Side-chain swaps in a minibinder against USSDB7A

The target is the cytoplasmic protein USSDB7A from Gammaproteobacteria.

Target sequence: MAIYIEYDGIEGDVTADGYAKHFAVEDFSFGVGRAISMESGNMANRESTRPSLSEVVVTKELDKSSASLFSQSVTGTKGTTVKIKFVRTGEKKIEKYLELELKNVLVSSYSVTANSEGMPTESLSLSYTEVLVSHFVFDGANANGTPYRHAYSLEKGKSV

Starting binder sequence: SSAFIRFFRALLEQMLEQFEETGDRELTLRFALRLYRMLERMRRPDARFFRITDEMIRFVKSPRAFRRFARATMRELERAERRQ

In silico complex, binder last:
């Protein structure tokens, strides 16, 4: 099982079939939350703020994408598209079972941890305005899985 | 490690290209200061990279001096990578 990222305009070292020039990540985090009122009183109701989506945070080893990612954290002002692909070894080929497509991505933070004894690792945070989540179900009807998609836009600020 | 040397060399190349294209000294300085802060957070950073980053900050005022420094430093890092 692996996590590959296709970052528009930035190439990594992945050579797996169908994933050339992606970069691989070790850890990924993504979440959503909202504040719901817990006030007591005669008019207490379950009021909420607009949902917030966390920035995507990933960790990875240094590869050829690293200099460009650092540069984006310093100089990047124009958003781009980033696809985060969750893959596994299938019976016939590598299967993508989950994809997050992020729109208008900026690198909001970047750091590297290294010492003389260990492999350098990096951590980066990705800000975005829209996310499209695609699940792929492998039931034999479709060689690349049957997609089920859901989208959310931070620019439109939809509340539930 | 050789991965960090490659990373740092690629960064210097990108900084030089951007500086030559734009002439933006303030952006180049911001880049170098961000690198310096990154190095400060590292456990046991190689003193060579601190020295190089300090020189980046010093030479950003002169495009010709920066170009000479960057090219010489990239050659130095390439040699160091080969010895790894």
């Amino acid at each position: 099982m692996a996590i590959y990222i296709e970052y528009d305009g930035i190439e990594g070292d992945v050579t797996a079939d169908g994933y050339a020039k992606h970069f691989a990540v070790e850890d990924f985090s993504f979440g959503v939350g909202r504040a719901i009122s817990m006030e007591s009183g005669n008019m207490a109701n379950r009021e909420s703020t607009r949902p917030s989506l966390s920035e995507v945070v990933v960790t990875k080893e240094l590869d050829k994408s690293s200099a460009s990612l650092f540069s984006q954290s310093v100089t990047g002002t124009k958003g781009t598209t980033v696809k985060i692909k969750f893959v596994r070894t299938g019976e016939k080929k590598i299967e993508k079972y989950l994809e997050l497509e992020l729109k208008n991505v900026l690198v909001s933070s970047y750091s590297v941890t290294a010492n003389s004894e260990g492999m350098p690792t990096e951590s980066l945070s990705l800000s975005y305005t829209e996310v499209l989540v695609s699940h792929f179900v492998f039931d034999g009807a479709n060689a690349n899985g049957t997609p089920y998609r859901h989208a959310y836009s931070l620019e439109k600020g939809k509340s539930v | 490690s050789s991965a960090f040397i490659r990373f740092f060399r690629a960064l210097l190349e990108q900084m030089l290209e951007q500086f030559e294209e734009t002439g933006d000294r303030e952006l180049t300085l911001r880049f170098a200061l961000r690198l310096y802060r990154m190095l400060e957070r590292m456990r046991r950073p190689d003193a060579r990279f601190f020295r190089i980053t300090d020189e980046m900050i010093r030479f950003v005022k002169s495009p010709r001096a920066f170009r000479r420094f960057a090219r010489a430093t990239m050659r130095e890092l390439e040699r160091a990578e080969r010895r790894q």

All structures and effects on binding described here are computed predictions, not measurements.

Q: What do the swaps A3T and L11H do to the starting binder, our first reference?

A: Predicted binding is much weaker. In the reference, binder A3 only grazes target L62, while L11, also on helix 1, lies against target A67 and F70. The variant cannot be placed reliably, so its contacts are unknown. A polar imidazole ring may fit poorly on that nonpolar patch, but neither swap is tested alone. Both are dropped.

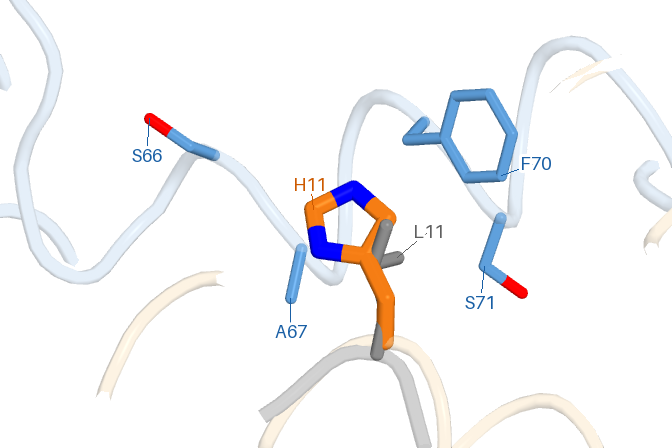
Binder swap L11H, with the old side chain in gray, the new one in orange, and target S66, A67, F70 and S71 in blue. Throughout, dashed lines are the polar contacts of just the one model drawn; the text follows the consensus of the predictions, so the two can differ.

Q: How does the binder fare with F4L and Q14L, both on helix 1?

A: The pair is predicted to be advantageous. Binder L4 keeps the phenylalanine's contact with target L62 and adds P120. Binder L14 gives up the glutamine's hydrogen bonds to target S68 and S71 but stays against A67, whose methyl group suits a nonpolar partner. Elsewhere, binder A3 and M42 gain contact with target L62 and V112 respectively, while binder F7 leaves L62. Better nonpolar packing may outweigh the lost hydrogen bonds. This variant becomes the reference.

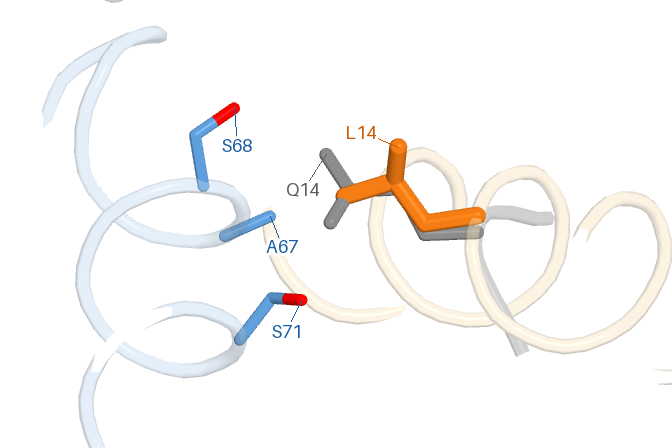
Binder swap Q14L beside target A67, S68 and S71.

Q: What happens with S1T and L14F?

A: The result is a large predicted loss. Binder S1, at the tip of the chain, only brushes target P120, whereas binder L14 rests on target A67. The variant has no dependable modelled position. An aromatic ring may be too bulky so close to the target helix, though S1T could contribute. The reference stands.

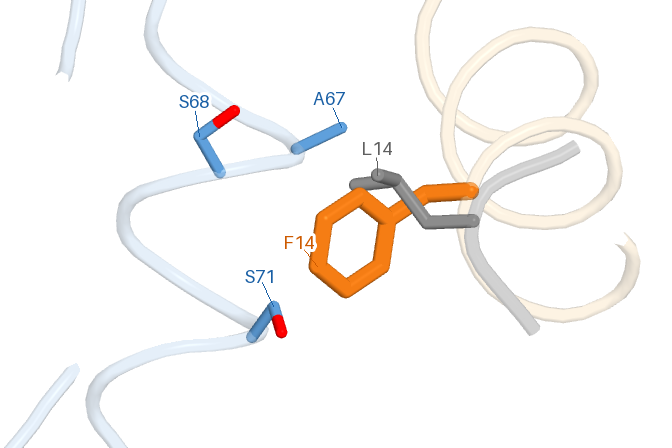
Binder swap L14F with target A67, S68 and S71.

Q: And if L14F is paired with L35I?

A: Again, predicted binding is far weaker, and the reference is kept. Binder L35, on helix 2, normally meets target F70, but no trustworthy complex shows what isoleucine does there. Sharing L14F with the previous variant strengthens the suspicion against the ring, without clearing L35I.

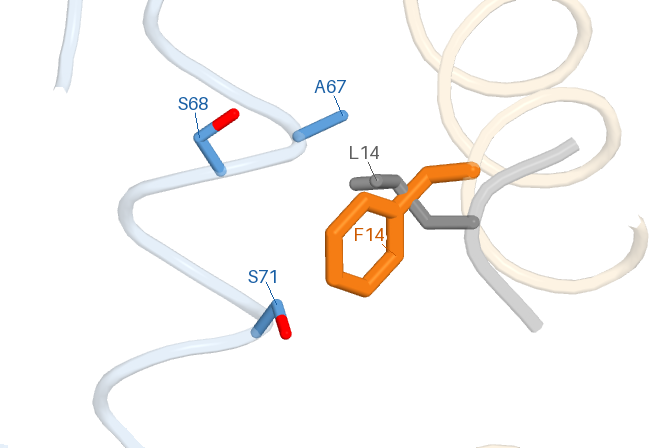
Target A67, S68 and S71 around binder swap L14F.

Q: What is the effect of L11I with F50L?

A: These swaps are expected to enhance affinity. Binder I11 touches target A67 and F70 just as leucine does, and binder position 50, on helix 3, has no lasting target contact in either form. The changes lie nearby: binder F7 gains target L62 and V112 but loses F70, binder A3 moves from target L62 to P120, and binder L4 lets go of L62. Helix 1 may settle differently, although the contacts do not show which swap matters. Both are carried forward.

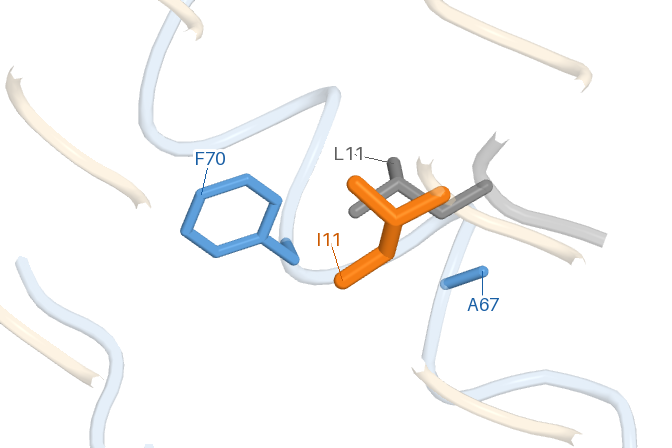
Binder swap L11I next to target A67 and F70.

Q: What follows from combining A10P, L27I and L35K?

A: The combination is predicted to be severely damaging, and its placement on the target is uncertain. In the reference, binder A10 skims target A67, while binder L27 and L35 lean on target T75 and F70 respectively. Proline could disrupt helix 1, and lysine brings a charge to a nonpolar contact. Either is a plausible cause, and L27I cannot be excluded. None is kept.

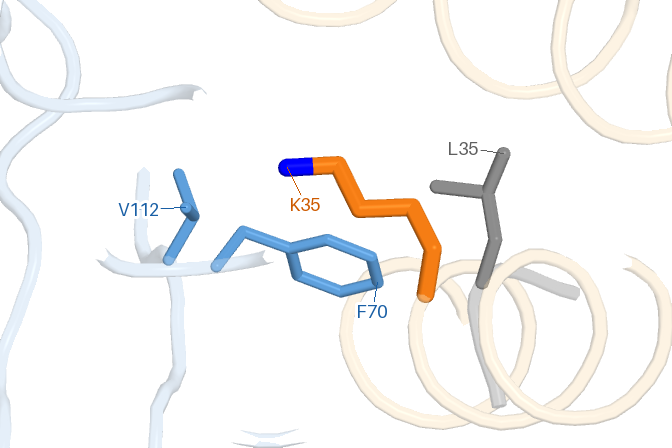
Binder swap L35K near target F70 and V112.

Q: How about L35E together with R44M?

A: This variant is predicted to destabilize the complex. Binder E35 still reaches target F70, while binder loop position 44 merely trades a glancing contact with target S116 for one with A114. The likelier cost is drawing a carboxylate out of water to sit by a phenyl ring: a contact can persist even when its chemistry is unfavorable. The reference is unchanged.

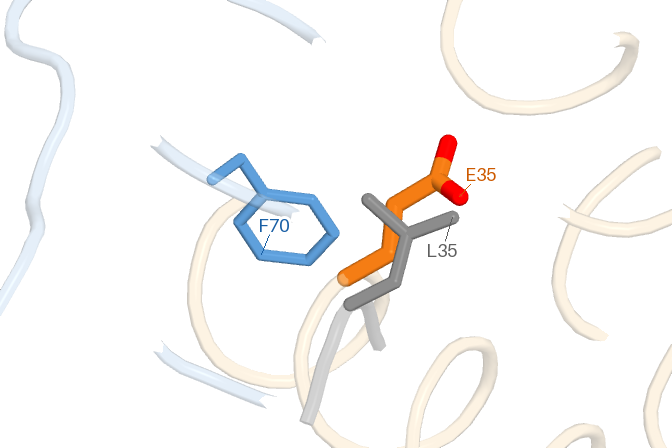
Binder swap L35E beside target F70.

Q: What do L12V, Q18F and M38Q do together?

A: They are expected to reduce affinity. Binder position 12 has no regular target contact either way. Binder Q18 hydrogen-bonds to target S71, whereas F18 lies on target T75. On helix 2, binder M38 covers target F70, Y110 and V112; Q38 retains F70 and hydrogen-bonds to the backbone of Y110 and V112. Binder M42 also gains target V112, and binder A3 loses target P120. The new bonds apparently do not offset the other changes, but no single swap can be blamed. The variant is set aside.

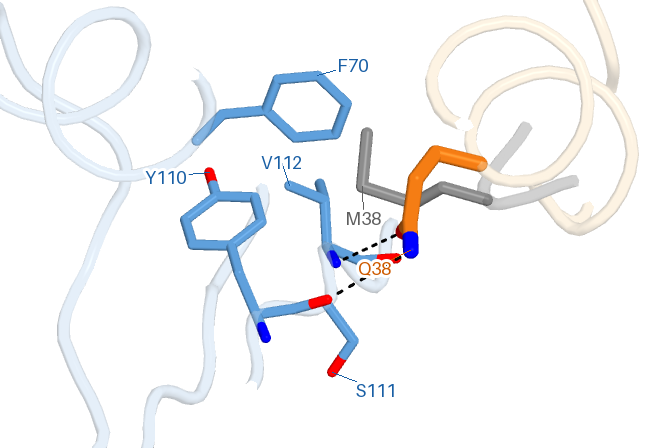
Binder swap M38Q with target F70, Y110, S111 and V112.

Q: What comes of I11S, M38N and R43P?

A: They bring a large predicted gain. Binder N38 leaves target F70 and Y110 to lie along S111 and V112, hydrogen-bonding to the V112 backbone. In the binder loop, P43 sits firmly on target A114, which arginine only grazes. The small binder S11 keeps target F70 but releases A67.

Elsewhere, binder F7 exchanges target V112 for F70, binder L14 and R30 pick up target S71 and V74 respectively, and binder A3 and L4 leave target P120. A short amide and a rigid proline may fit the target strand well, while serine may make room for the binder's F7 ring. Credit belongs to the set, which becomes the reference.

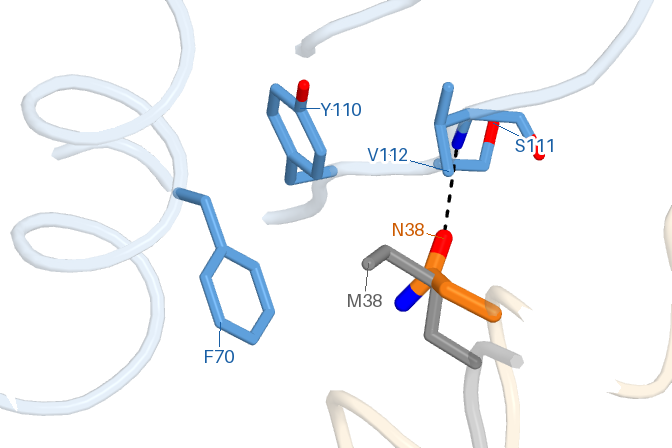
Binder swap M38N among target F70, Y110, S111 and V112.

Q: How does the binder respond to F7I and Q18Y?

A: Its predicted binding is much weaker, with no reliable arrangement of the complex. In the reference, binder F7 nestles among target L62, S66, A67, F70 and Y110, and binder Q18 meets target T75. Isoleucine probably cannot fill the ring's place, but the tyrosine could also be responsible. Neither swap is retained.

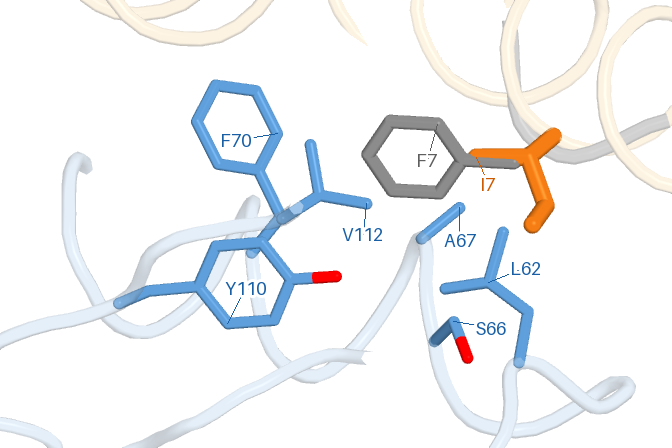
Binder swap F7I, with the variant overlaid on the reference's pose, amid target L62, S66, A67, F70, Y110 and V112.

Q: What about F7W with L14K?

A: This pair is predicted to be damaging. Binder W7 keeps target L62, S66 and F70, trades A67 for V112, and hydrogen-bonds to Y110. Binder K14 adds target S68 to A67 and S71. Binder A3 regains target P120, but binder M42 and P43 lose target T113 and A114. The larger ring or the charged lysine may shift the binder enough to lift its loop off the strand. The reference stays.

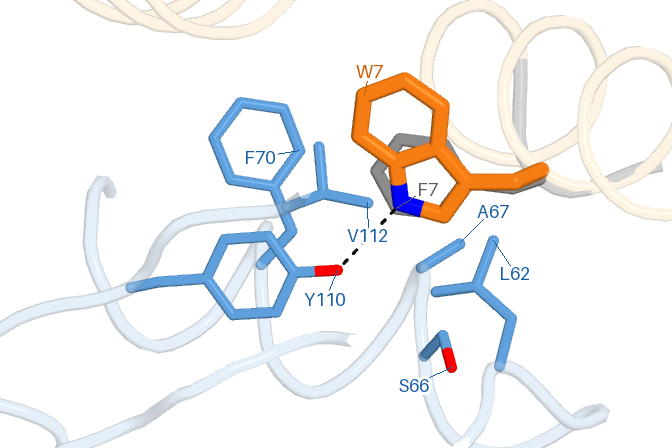
Binder swap F7W with target L62, S66, A67, F70, Y110 and V112.

Q: Where do L14N and N38I lead?

A: They are predicted to destabilize the complex greatly. Binder N14 replaces leucine's packing with hydrogen bonds to target S71 and the A67 backbone. Binder I38 loses the bond to the target V112 backbone and touches F70, Y110 and V112, as the original methionine does. Binder M42 loses target T113, while binder P43 gains target N115. This fits a preference for leucine at 14 and asparagine at 38, although their effects are not separated. Both swaps are discarded.

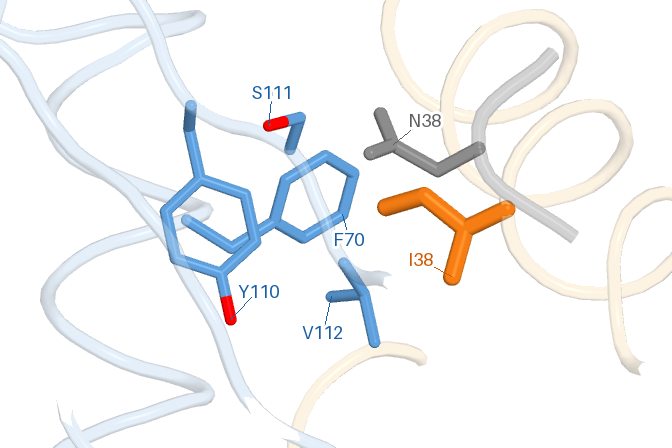
Binder swap N38I facing target F70, Y110, S111 and V112.

Q: What results from A10E, K61R and A70M?

A: The swaps are predicted to be tolerated, with binding about the same. Binder position 10 remains peripheral, with glutamate brushing target K64 as well as A67. Binder positions 61, in a loop, and 70, on helix 4, make no sustained target contact before or after, which probably explains the indifference. The reference is not replaced.

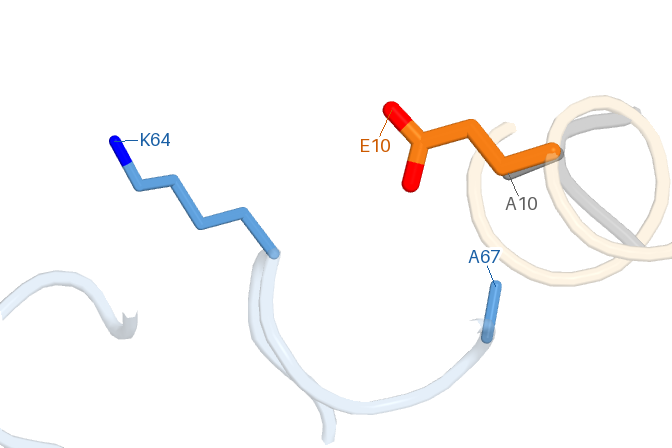
Binder swap A10E near target K64 and A67.

Q: And Q18Y combined with K61R?

A: Affinity is expected to fall sharply, so the variant is dropped. Binder Y18 touches target T75 just as glutamine does, and binder R61 stays off the interface, so the contacts do not explain the loss. Because K61R appears in the tolerated variant, Q18Y is the likelier cause. The earlier loss with F7I and Q18Y therefore cannot be pinned on F7I.

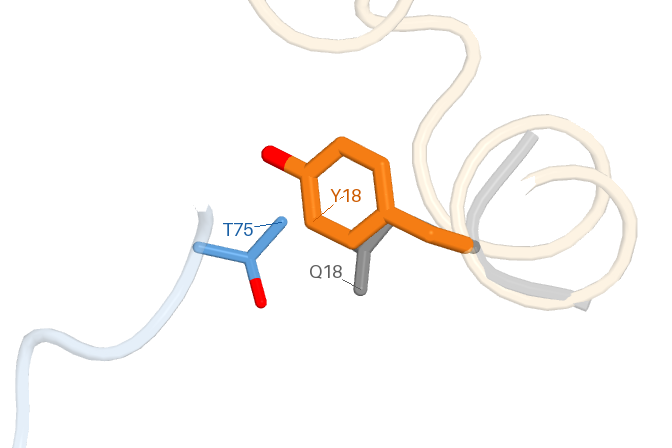
Binder swap Q18Y beside target T75.

Q: What do R34Q and N38R do on helix 2?

A: A large predicted loss follows, and the reference is retained. Binder R34 lies across target F70 and V74 and hydrogen-bonds to the S73 backbone, while binder N38 bonds to the target V112 backbone. The variant's contacts cannot be assigned with confidence. Glutamine may be too short for the first role, and arginine too long for the second.

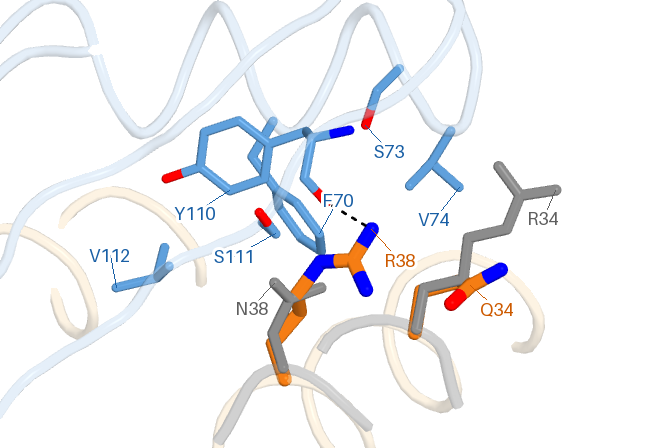
Binder swaps N38R and R34Q with target F70, S73, V74, Y110, S111 and V112.

The best design overall carries F4L, L11S, Q14L, M38N, R43P and F50L. Its predicted binding is much stronger than that of the starting binder, and its interface is modelled with confidence.

Final binder sequence: SSALIRFFRASLELMLEQFEETGDRELTLRFALRLYRNLERMPRPDARFLRITDEMIRFVKSPRAFRRFARATMRELERAERRQ

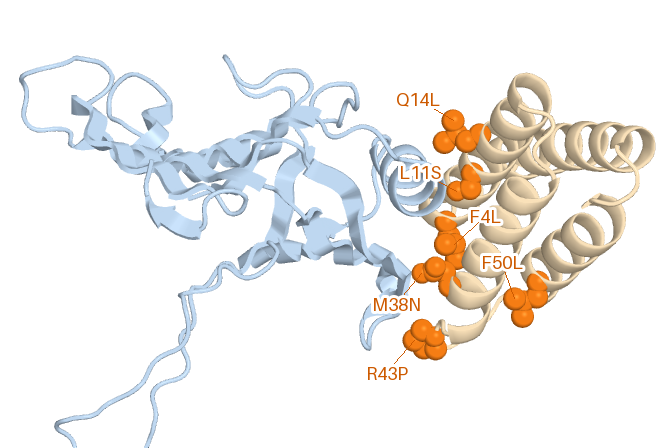
The whole final complex, with the target in pale blue, the binder in pale orange, and side chains that differ from the start as orange spheres.

Against this target, the predictions favor a largely nonpolar face over the helix bearing target A67, F70, V74 and T75. Binder F7 and F31 supply aromatic rings, and binder L14, L27 and L35 supply aliphatic packing, although F31 is never varied. They also favor hydrogen bonds to the target backbone, from binder R34 to target S73 and from binder N38 to target V112. That asparagine is favored in company with a small serine at binder position 11 and a proline at 43, with binder M42 and P43 resting on target T113 and A114.

The predictions disfavor variants with a charge at binder position 35, an aromatic ring at 14 or 18, lysine or asparagine at 14, histidine at 11, proline within helix 1, or replacements for F7, R34 or N38. Each of these cautions is inferred from swaps made in combination.